# Substitutions in a nanobody directed against the ribonuclease VapC

A lysine stands out on the helical face of the alphaproteobacterial ribonuclease VapC. Its long, positively charged side chain lies between a short polar loop and a run of hydrophobic helix residues, so a binder at this site meets both kinds of chemistry close together. Here a 121-residue nanobody was altered in successive rounds, each made from the best design so far and compared with it. All structures and outcomes were computed, and none was tested by experiment.

Target sequence: MFVDASAWAAIILSEPEVDAFEAKVFNAGFVLTSALATWETVRAVMRVSLQSQAKVQMIVAGYQRGVGARLVPIGEAEQEQALLAHARFGKGVHPARLNMGDCFAYACARTNGVPLLYKGDDFPLTDIEVA

Starting nanobody: QVQLQESGGGVVGPGGSLRLACAFSGRTSGIVLRAWFRQTPGEERDFVAAIFTRFGGASYGDFVEGRFTITRDNAKNTVNLQMNFLKPEDTADYYCAALDILVPSEGFDYWGQGTQVTVSS

Backbone model:
């Protein structure tokens, strides 16, 4: 599965979905994420927790390492898929209202052939396979 | 709200073993790390070991050199420190601690009262 920043943040901040999301991550064969998703996770956790960047980076890296998460590259294929995702489901185009981060999470899940783990109402309005 | 209680300290001879336990009570949401520190009189606290509450591996202070093992039992809400091959230099007060992601701070937010480990030479 590819884990979106929304799911990482929900886990780390102990949001209501934490138990369900950790169960999915623990039982997954492969846990994938990206540098962009990690960047968004650190920023989201800092904003809510008011912790220093260094402390949040350590915590996020520790969680991701502990579940065996691997960073997948964002290259030309992901760029193309993210632009297609925005054209189909993007903010200002579709009720799903995907932002840039969402479009790249969508793209990485598509190019790696895996379902997407996320929190929120945007992705259910798309054709992405949910994890 | 969050309370920590250490147990298992005592007196052992050099090369001996002890197992410390830290029981956690109260709120557990937001607690991302649980750890052991030690302190000798007149010195700053030394990092011994840490473990993530839910997933993740353990980390150890350099002086541990593979002699200690931190483990967790989430069903009992405890963290344990197995200490083997104890040396007189390991004599200290041992404290458990917890890091709450929801409390703005640079360090660990909750501390136990400590348990004494004495390695007699």
């Amino acid at each position: 599965m590819f884990v979106d920043a929304s799911a990482w943040a929900a886990i780390i901040l102990s949001e209501p979905e934490v138990d369900a999301f950790e169960a999915k991550v623990f039982n997954a064969g492969f846990v994938l994420t990206s540098a962009l998703a990690t960047w968004e996770t650190v920023r989201a956790v800092m904003r809510v927790s008011l912790q220093s960047q260094a402390k949040v980076q350590m915590i996020v890296a520790g969680y991701q390492r502990g579940v065996g998460a691997r960073l997948v590259p964002i290259g030309e294929a992901e760029q193309e898929q993210a632009l297609l995702a925005h054209a189909r489901f993007g903010k200002g185009v579709h009720p799903a209202r995907l932002n840039m981060g969402d479009c790249f999470a969508y793209a990485c899940a598509r190019t790696n052939g895996v379902p997407l783990l996320y929190k929120g109402d945007d992705f259910p309005l798309t054709d992405i396979e949910v994890a | 709200q969050v309370q920590l209680q250490e147990s298992g300290g005592g007196v052992v001879g050099p090369g001996g073993s002890l197992r410390l336990a830290c029981a956690f009570s109260g709120r557990t949401s937001g607690i991302v790390l649980r750890a052991w520190f030690r302190q000798t009189p007149g010195e700053e606290r030394d990092f011994v070991a840490a473990i993530f509450t839910r997933f993740g591996g353990a980390s150890y202070g350099d002086f541990v050199e593979g002699r200690f093992t931190i483990t967790r039992d989430n069903a009992k809400n405890t963290v344990n420190l197995q200490m083997n091959f104890l040396k007189p230099e390991d004599t200290a007060d041992y404290y458990c601690a917890a890091l709450d992601i929801l409390v703005p701070s640079e360090g660990f937010d909750y501390w136990g009262q400590g348990t004494q480990v004495t390695v007699s030479s």

Residues are numbered sequentially along each chain, without an antibody numbering scheme. In the starting model, the nanobody's CDR3 lay along that lysine, target K55, and the neighbouring Q51 and S52. CDR1 touched target I59, while CDR2 reached from target I59 and Y63 to the acidic D19 and E22.

## Round 1: V to I at position 32, F to H at position 52, S to E at position 105

Together, these substitutions were predicted to impair binding. Binder V32 in CDR1 had rested on target I59, F52 in CDR2 had covered target I59, G62 and Y63, and S105 in CDR3 had formed a backbone hydrogen bond with target K55. The variant could not be placed reliably. A polar histidine may have suited the hydrophobic patch poorly, but its effect could not be separated from the others.

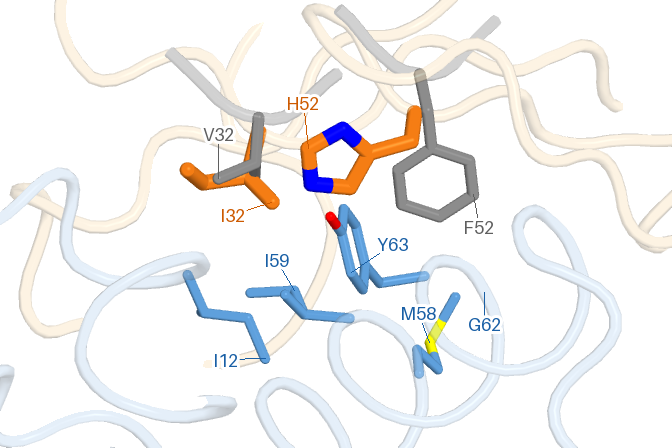
Binder F to H at position 52 and V to I at position 32 near target I59, G62 and Y63, with old side chains gray, new ones orange and target residues blue. The close-ups each come from a single predicted structure, whose polar contacts are dashed; the text follows the consensus of the predictions, so the two can differ.

## Round 2: S to Y at position 29, R to W at position 54, E to N at position 106

Computed binding went down with this set, and no dependable pose emerged. Binder S29 in CDR1 had only grazed target S14, and E106 in CDR3 had hydrogen-bonded to target S52. R54 in CDR2 had lain against target V18 and formed salt bridges with D19 and E22. Tryptophan cannot pair with those acids, which offered one plausible explanation.

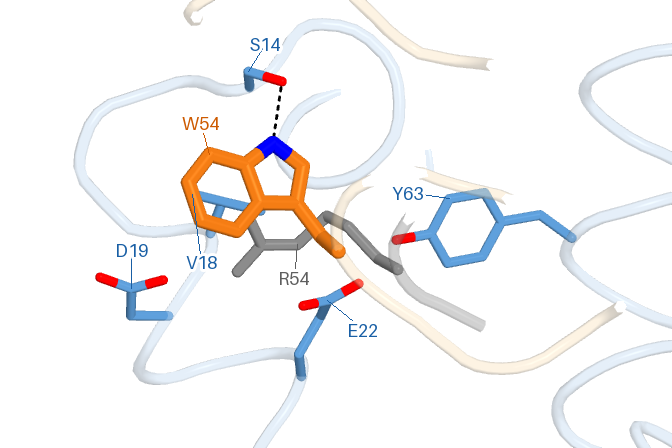
Binder R to W at position 54, with target V18, D19 and E22.

## Round 3: F to Y at position 55

This substitution left predicted affinity about the same and was not adopted. Binder F55 in CDR2 had contacted target E22, F26 and V67, and tyrosine kept the first two. The added hydroxyl seemed to be tolerated without contributing anything.

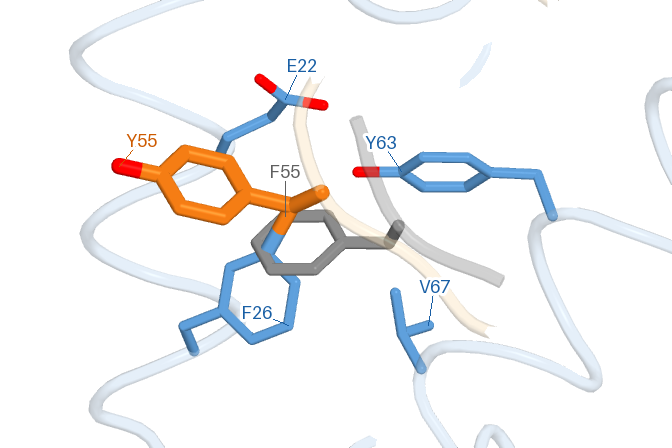
Binder F to Y at position 55, with target E22, F26, Y63 and V67.

## Round 4: L to H at position 99, I to R at position 101

The pair was predicted to destabilize the complex. In CDR3, binder L99 had leaned on target K55, while I101 had sat against target V45 and S49 and made a backbone hydrogen bond to Q51. The variant's position was too uncertain to interpret. Both substitutions replaced hydrocarbon with polar groups, which are probably costly to bury here.

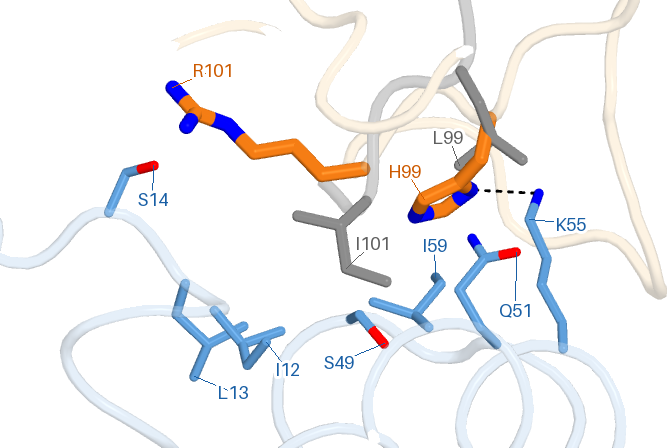
Binder I to R at position 101 and L to H at position 99, with target S49, Q51, K55 and I59.

## Round 5: I to Q at position 101, G to E at position 107

Predicted affinity decreased with these CDR3 substitutions, and the model gave no trustworthy arrangement. Glutamine put an amide where binder I101 had met target V45 and S49. Glutamate replaced binder G107, which had made a backbone hydrogen bond with target K55. Either lost hydrophobic packing or a less flexible loop could have been responsible.

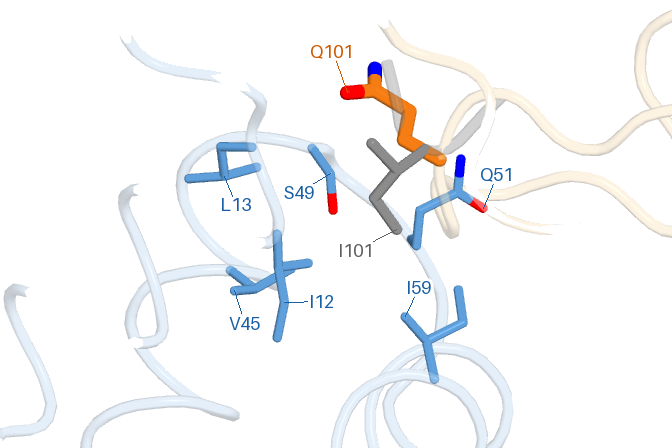
Binder I to Q at position 101, laid onto the earlier pose, with target V45, S49 and Q51.

## Round 6: G to D at position 107

This single substitution was predicted to improve binding greatly, and the variant became the best design so far. The glycine's backbone hydrogen bond with target K55 disappeared, and the aspartate made only marginal contact with that lysine. New packing appeared elsewhere: binder L33 and F52 reached target M58, and binder R54 reached target I11.

The local contacts did not explain the gain. Aspartate may have restricted the shape of CDR3, or its negative charge may have complemented the lysine from a distance.

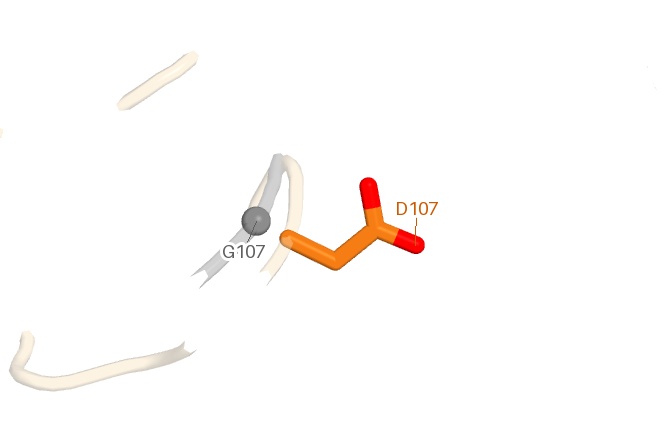
Binder G to D at position 107, with no target residue near enough to be drawn.

## Round 7: F to I at position 55, I to L at position 101, D to G at position 107

Computed binding fell sharply, with no reliable pose for the variant. Binder F55 had by then been touching target I11, E22, V25, Y63, G66 and V67, while I101 lay against target L13, V45 and S49. Both positions stayed hydrophobic but changed shape. Removing binder D107 also undid the preceding gain, so the loss could not be pinned on either aliphatic substitution.

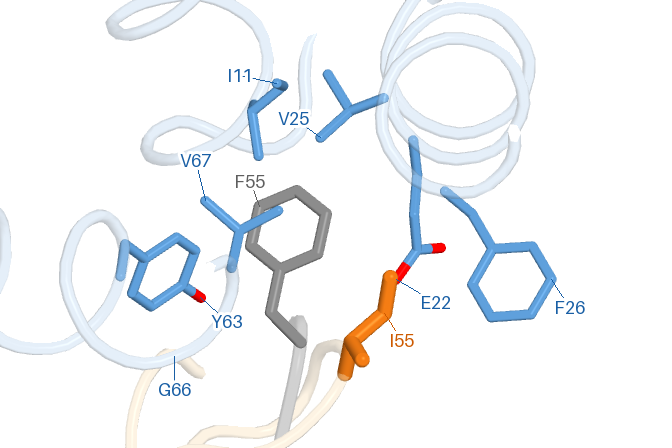
Binder F to I at position 55, laid onto the earlier pose, with target E22, V25, Y63 and V67.

## Round 8: L to N at position 102

On its own, this substitution was expected to hurt binding severely. Binder L102 in CDR3 had merely brushed target L13 and Q51, yet the asparagine variant could not be positioned with confidence. Such light contacts did not account for the loss. The leucine may have supported the conformation of the loop.

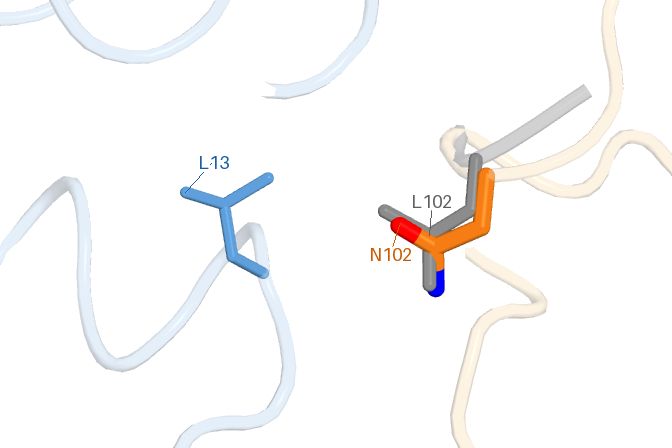
Binder L to N at position 102, laid onto the earlier pose, beside target L13.

## Round 9: L to N at position 102, E to D at position 106, D to G at position 107

This combination was predicted to destabilize the complex strongly, and its pose was also uncertain. Binder E106 and D107 had each been in faint contact with target K55, and L102 with target L13 and Q51. Since the asparagine alone had caused a large predicted loss, the round showed only that the other two substitutions did not rescue it.

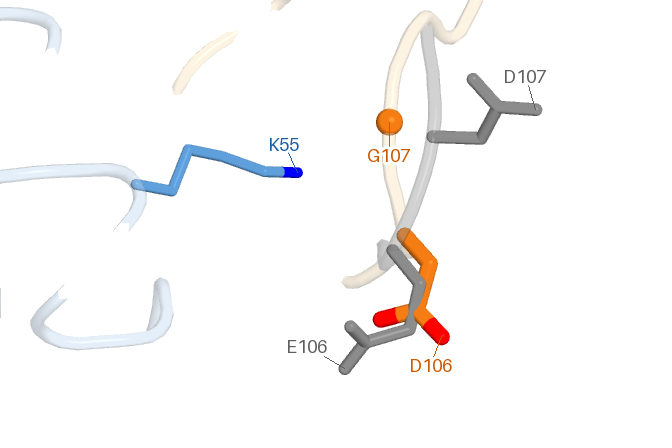
Binder E to D at position 106 and D to G at position 107, laid onto the earlier pose, near target K55.

## Round 10: F to I at position 52, F to I at position 55, I to L at position 101

Predicted affinity increased greatly, making this the best design so far. The nanobody shifted on the target. Binder position 52 gave up target M58, I59 and G62 and settled against Y63 and G66, while the broad contacts of binder position 55 narrowed to target E22 and F26. Binder L101 left target V45, gained I12 and I59, and kept L13, S49 and the backbone hydrogen bond to Q51.

Elsewhere, binder L33 moved from target M58 to G62, and binder V32 lost target Y63. Binder R54 exchanged its packing against target I11 for hydrogen bonds to the I11 backbone and to S14.

Smaller CDR2 side chains may have allowed a better overall fit, although no single substitution could be credited. The same residues at positions 55 and 101 had fared badly in round 7, alongside binder F52 and G107, so their value apparently depended on context.

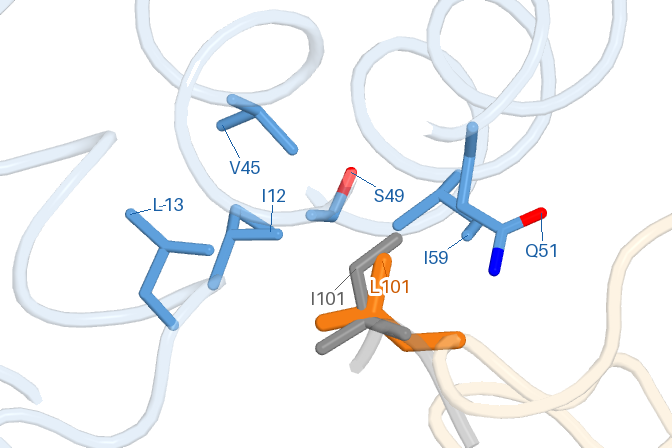
Binder I to L at position 101, with target I12, L13, S49, Q51 and I59.

## Round 11: R to N at position 54, L to M at position 99

These substitutions were predicted to impair binding markedly. Binder N54 kept the hydrogen bonds to target I11 and S14 and added one to Y63, but lost both the packing and the salt bridge with E22. Binder M99 touched target K55, M58 and I59, just as leucine had. Binder L101 also lost target I12 and I59, and S105 lost a backbone hydrogen bond to target S52.

As in round 2, losing the charge pair was a likely cause, though methionine might have disturbed CDR3.

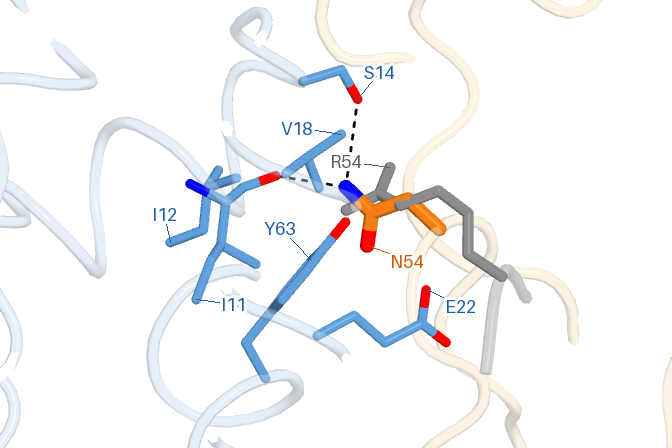
Binder R to N at position 54, with target I11, S14, E22 and Y63.

## Round 12: L to G at position 101

Computed binding went down with glycine here. The backbone hydrogen bond to target Q51 survived, but packing against target I12, L13, S49 and I59 vanished. Binder I55 gained target Y63, and binder R54 lost its bond to the target I11 backbone. This isolated substitution suggested that position 101 contributed through its side chain as well as its backbone.

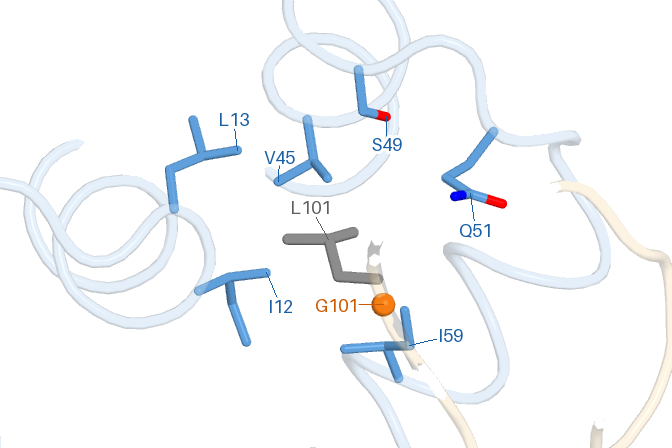
Binder L to G at position 101, with target I12, L13, S49, Q51 and I59.

## Round 13: A to I at position 58

Predicted binding was essentially unchanged, so alanine was retained. Binder A58 in CDR2 had lightly touched target R65 and G66. With isoleucine, a hydrogen bond joined the backbone to that of target G66, and binder F47 met target R65. Such a bond requires no particular side chain, and the extra bulk brought no evident benefit.

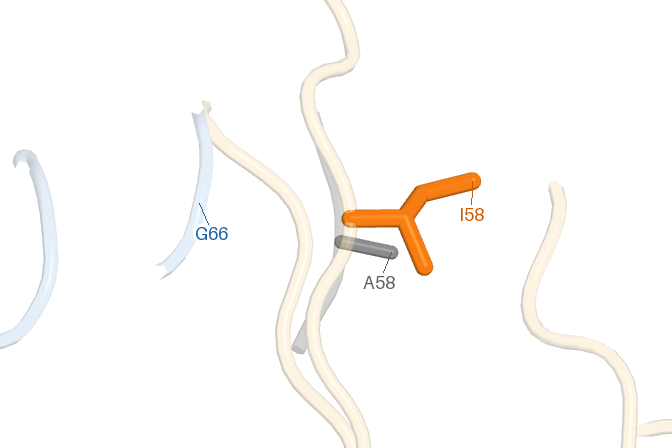
Binder A to I at position 58, beside target G66.

## Round 14: S to G at position 105, E to L at position 106

The two substitutions were predicted to stabilize the complex and were carried forward. Binder G105 kept the backbone hydrogen bond to target S52 but lost the serine's hydrogen bond to K55. Binder L106, like the glutamate, only skimmed target S52 and M58, and added a light touch on A54.

These contacts did not clearly explain the gain. Glycine may have eased the turn of the loop, or leucine may have better suited the nonpolar A54 and M58.

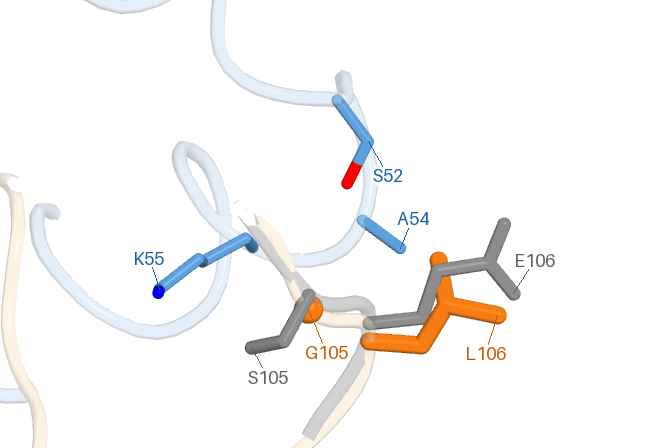
Binder S to G at position 105 and E to L at position 106, with target S52, A54 and K55.

## Round 15: V to W at position 32, G to E at position 57, L to F at position 101

This set was expected to hurt binding badly, and no credible pose was found. Binder V32 had contacted target I59, L101 had fitted among target I12, S49 and I59, and G57 in CDR2 had just reached target F26 and G66. All three replacements were larger, so crowding was plausible, as was an unfavourable charge beside the target phenylalanine.

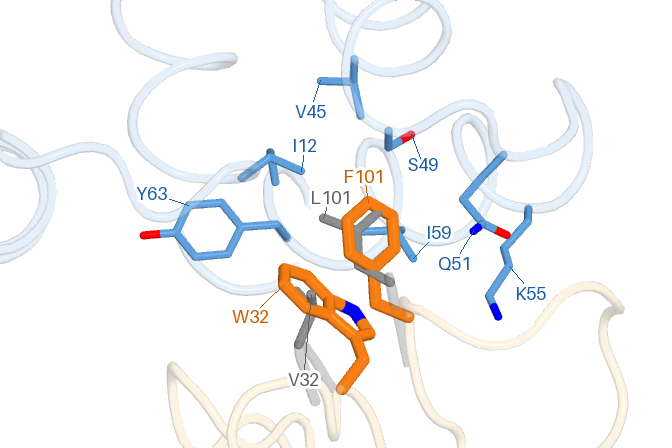
Binder L to F at position 101 and V to W at position 32, with target I12, S49, I59 and Y63.

## What the target wants from a binder

The best design overall came from round 14. It carried I52, I55, L101, G105, L106 and D107, had a confidently modelled interface, and was predicted to bind far better than the starting nanobody.

Final nanobody: QVQLQESGGGVVGPGGSLRLACAFSGRTSGIVLRAWFRQTPGEERDFVAAIITRIGGASYGDFVEGRFTITRDNAKNTVNLQMNFLKPEDTADYYCAALDLLVPGLDFDYWGQGTQVTVSS

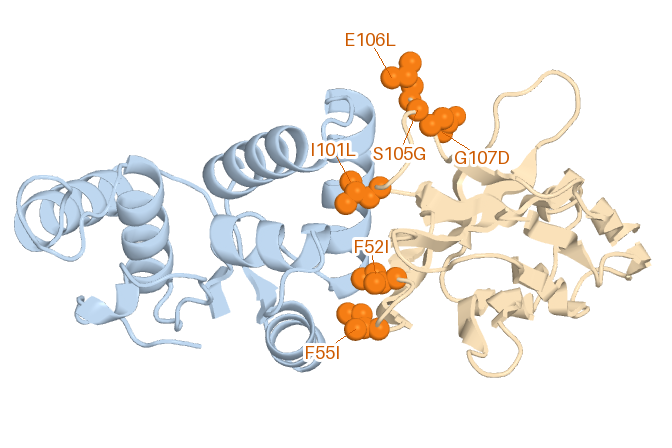
The final complex, with the target pale blue, the binder pale orange and side chains that differ from the start as orange spheres.

The predictions favoured medium-sized aliphatic side chains against the target helices. Binder V32, L99 and L101 converged on target I59, with L101 also reaching I12 and S49. Binder I52 covered target Y63 and G66, I55 met target E22 and F26, and L33 and F108 lay against target G62 and M58, respectively.

The favoured polar contacts were a salt bridge at each end of the site, binder R54 with target E22 and binder D109 with target K55. Backbone hydrogen bonds tied CDR3 to target Q51, S52 and K55, and binder A58 and Y60 to target G66 and R65. The predictions also preferred binder L102 and D107, despite their slight direct contacts, and G105 paired with L106.

The changes to avoid, on these predictions, were removing the side chain at binder position 101 and putting asparagine at position 102. Replacing R54, making position 101 polar or aromatic, and enlarging position 32 were also disfavoured, though only in combination with other substitutions.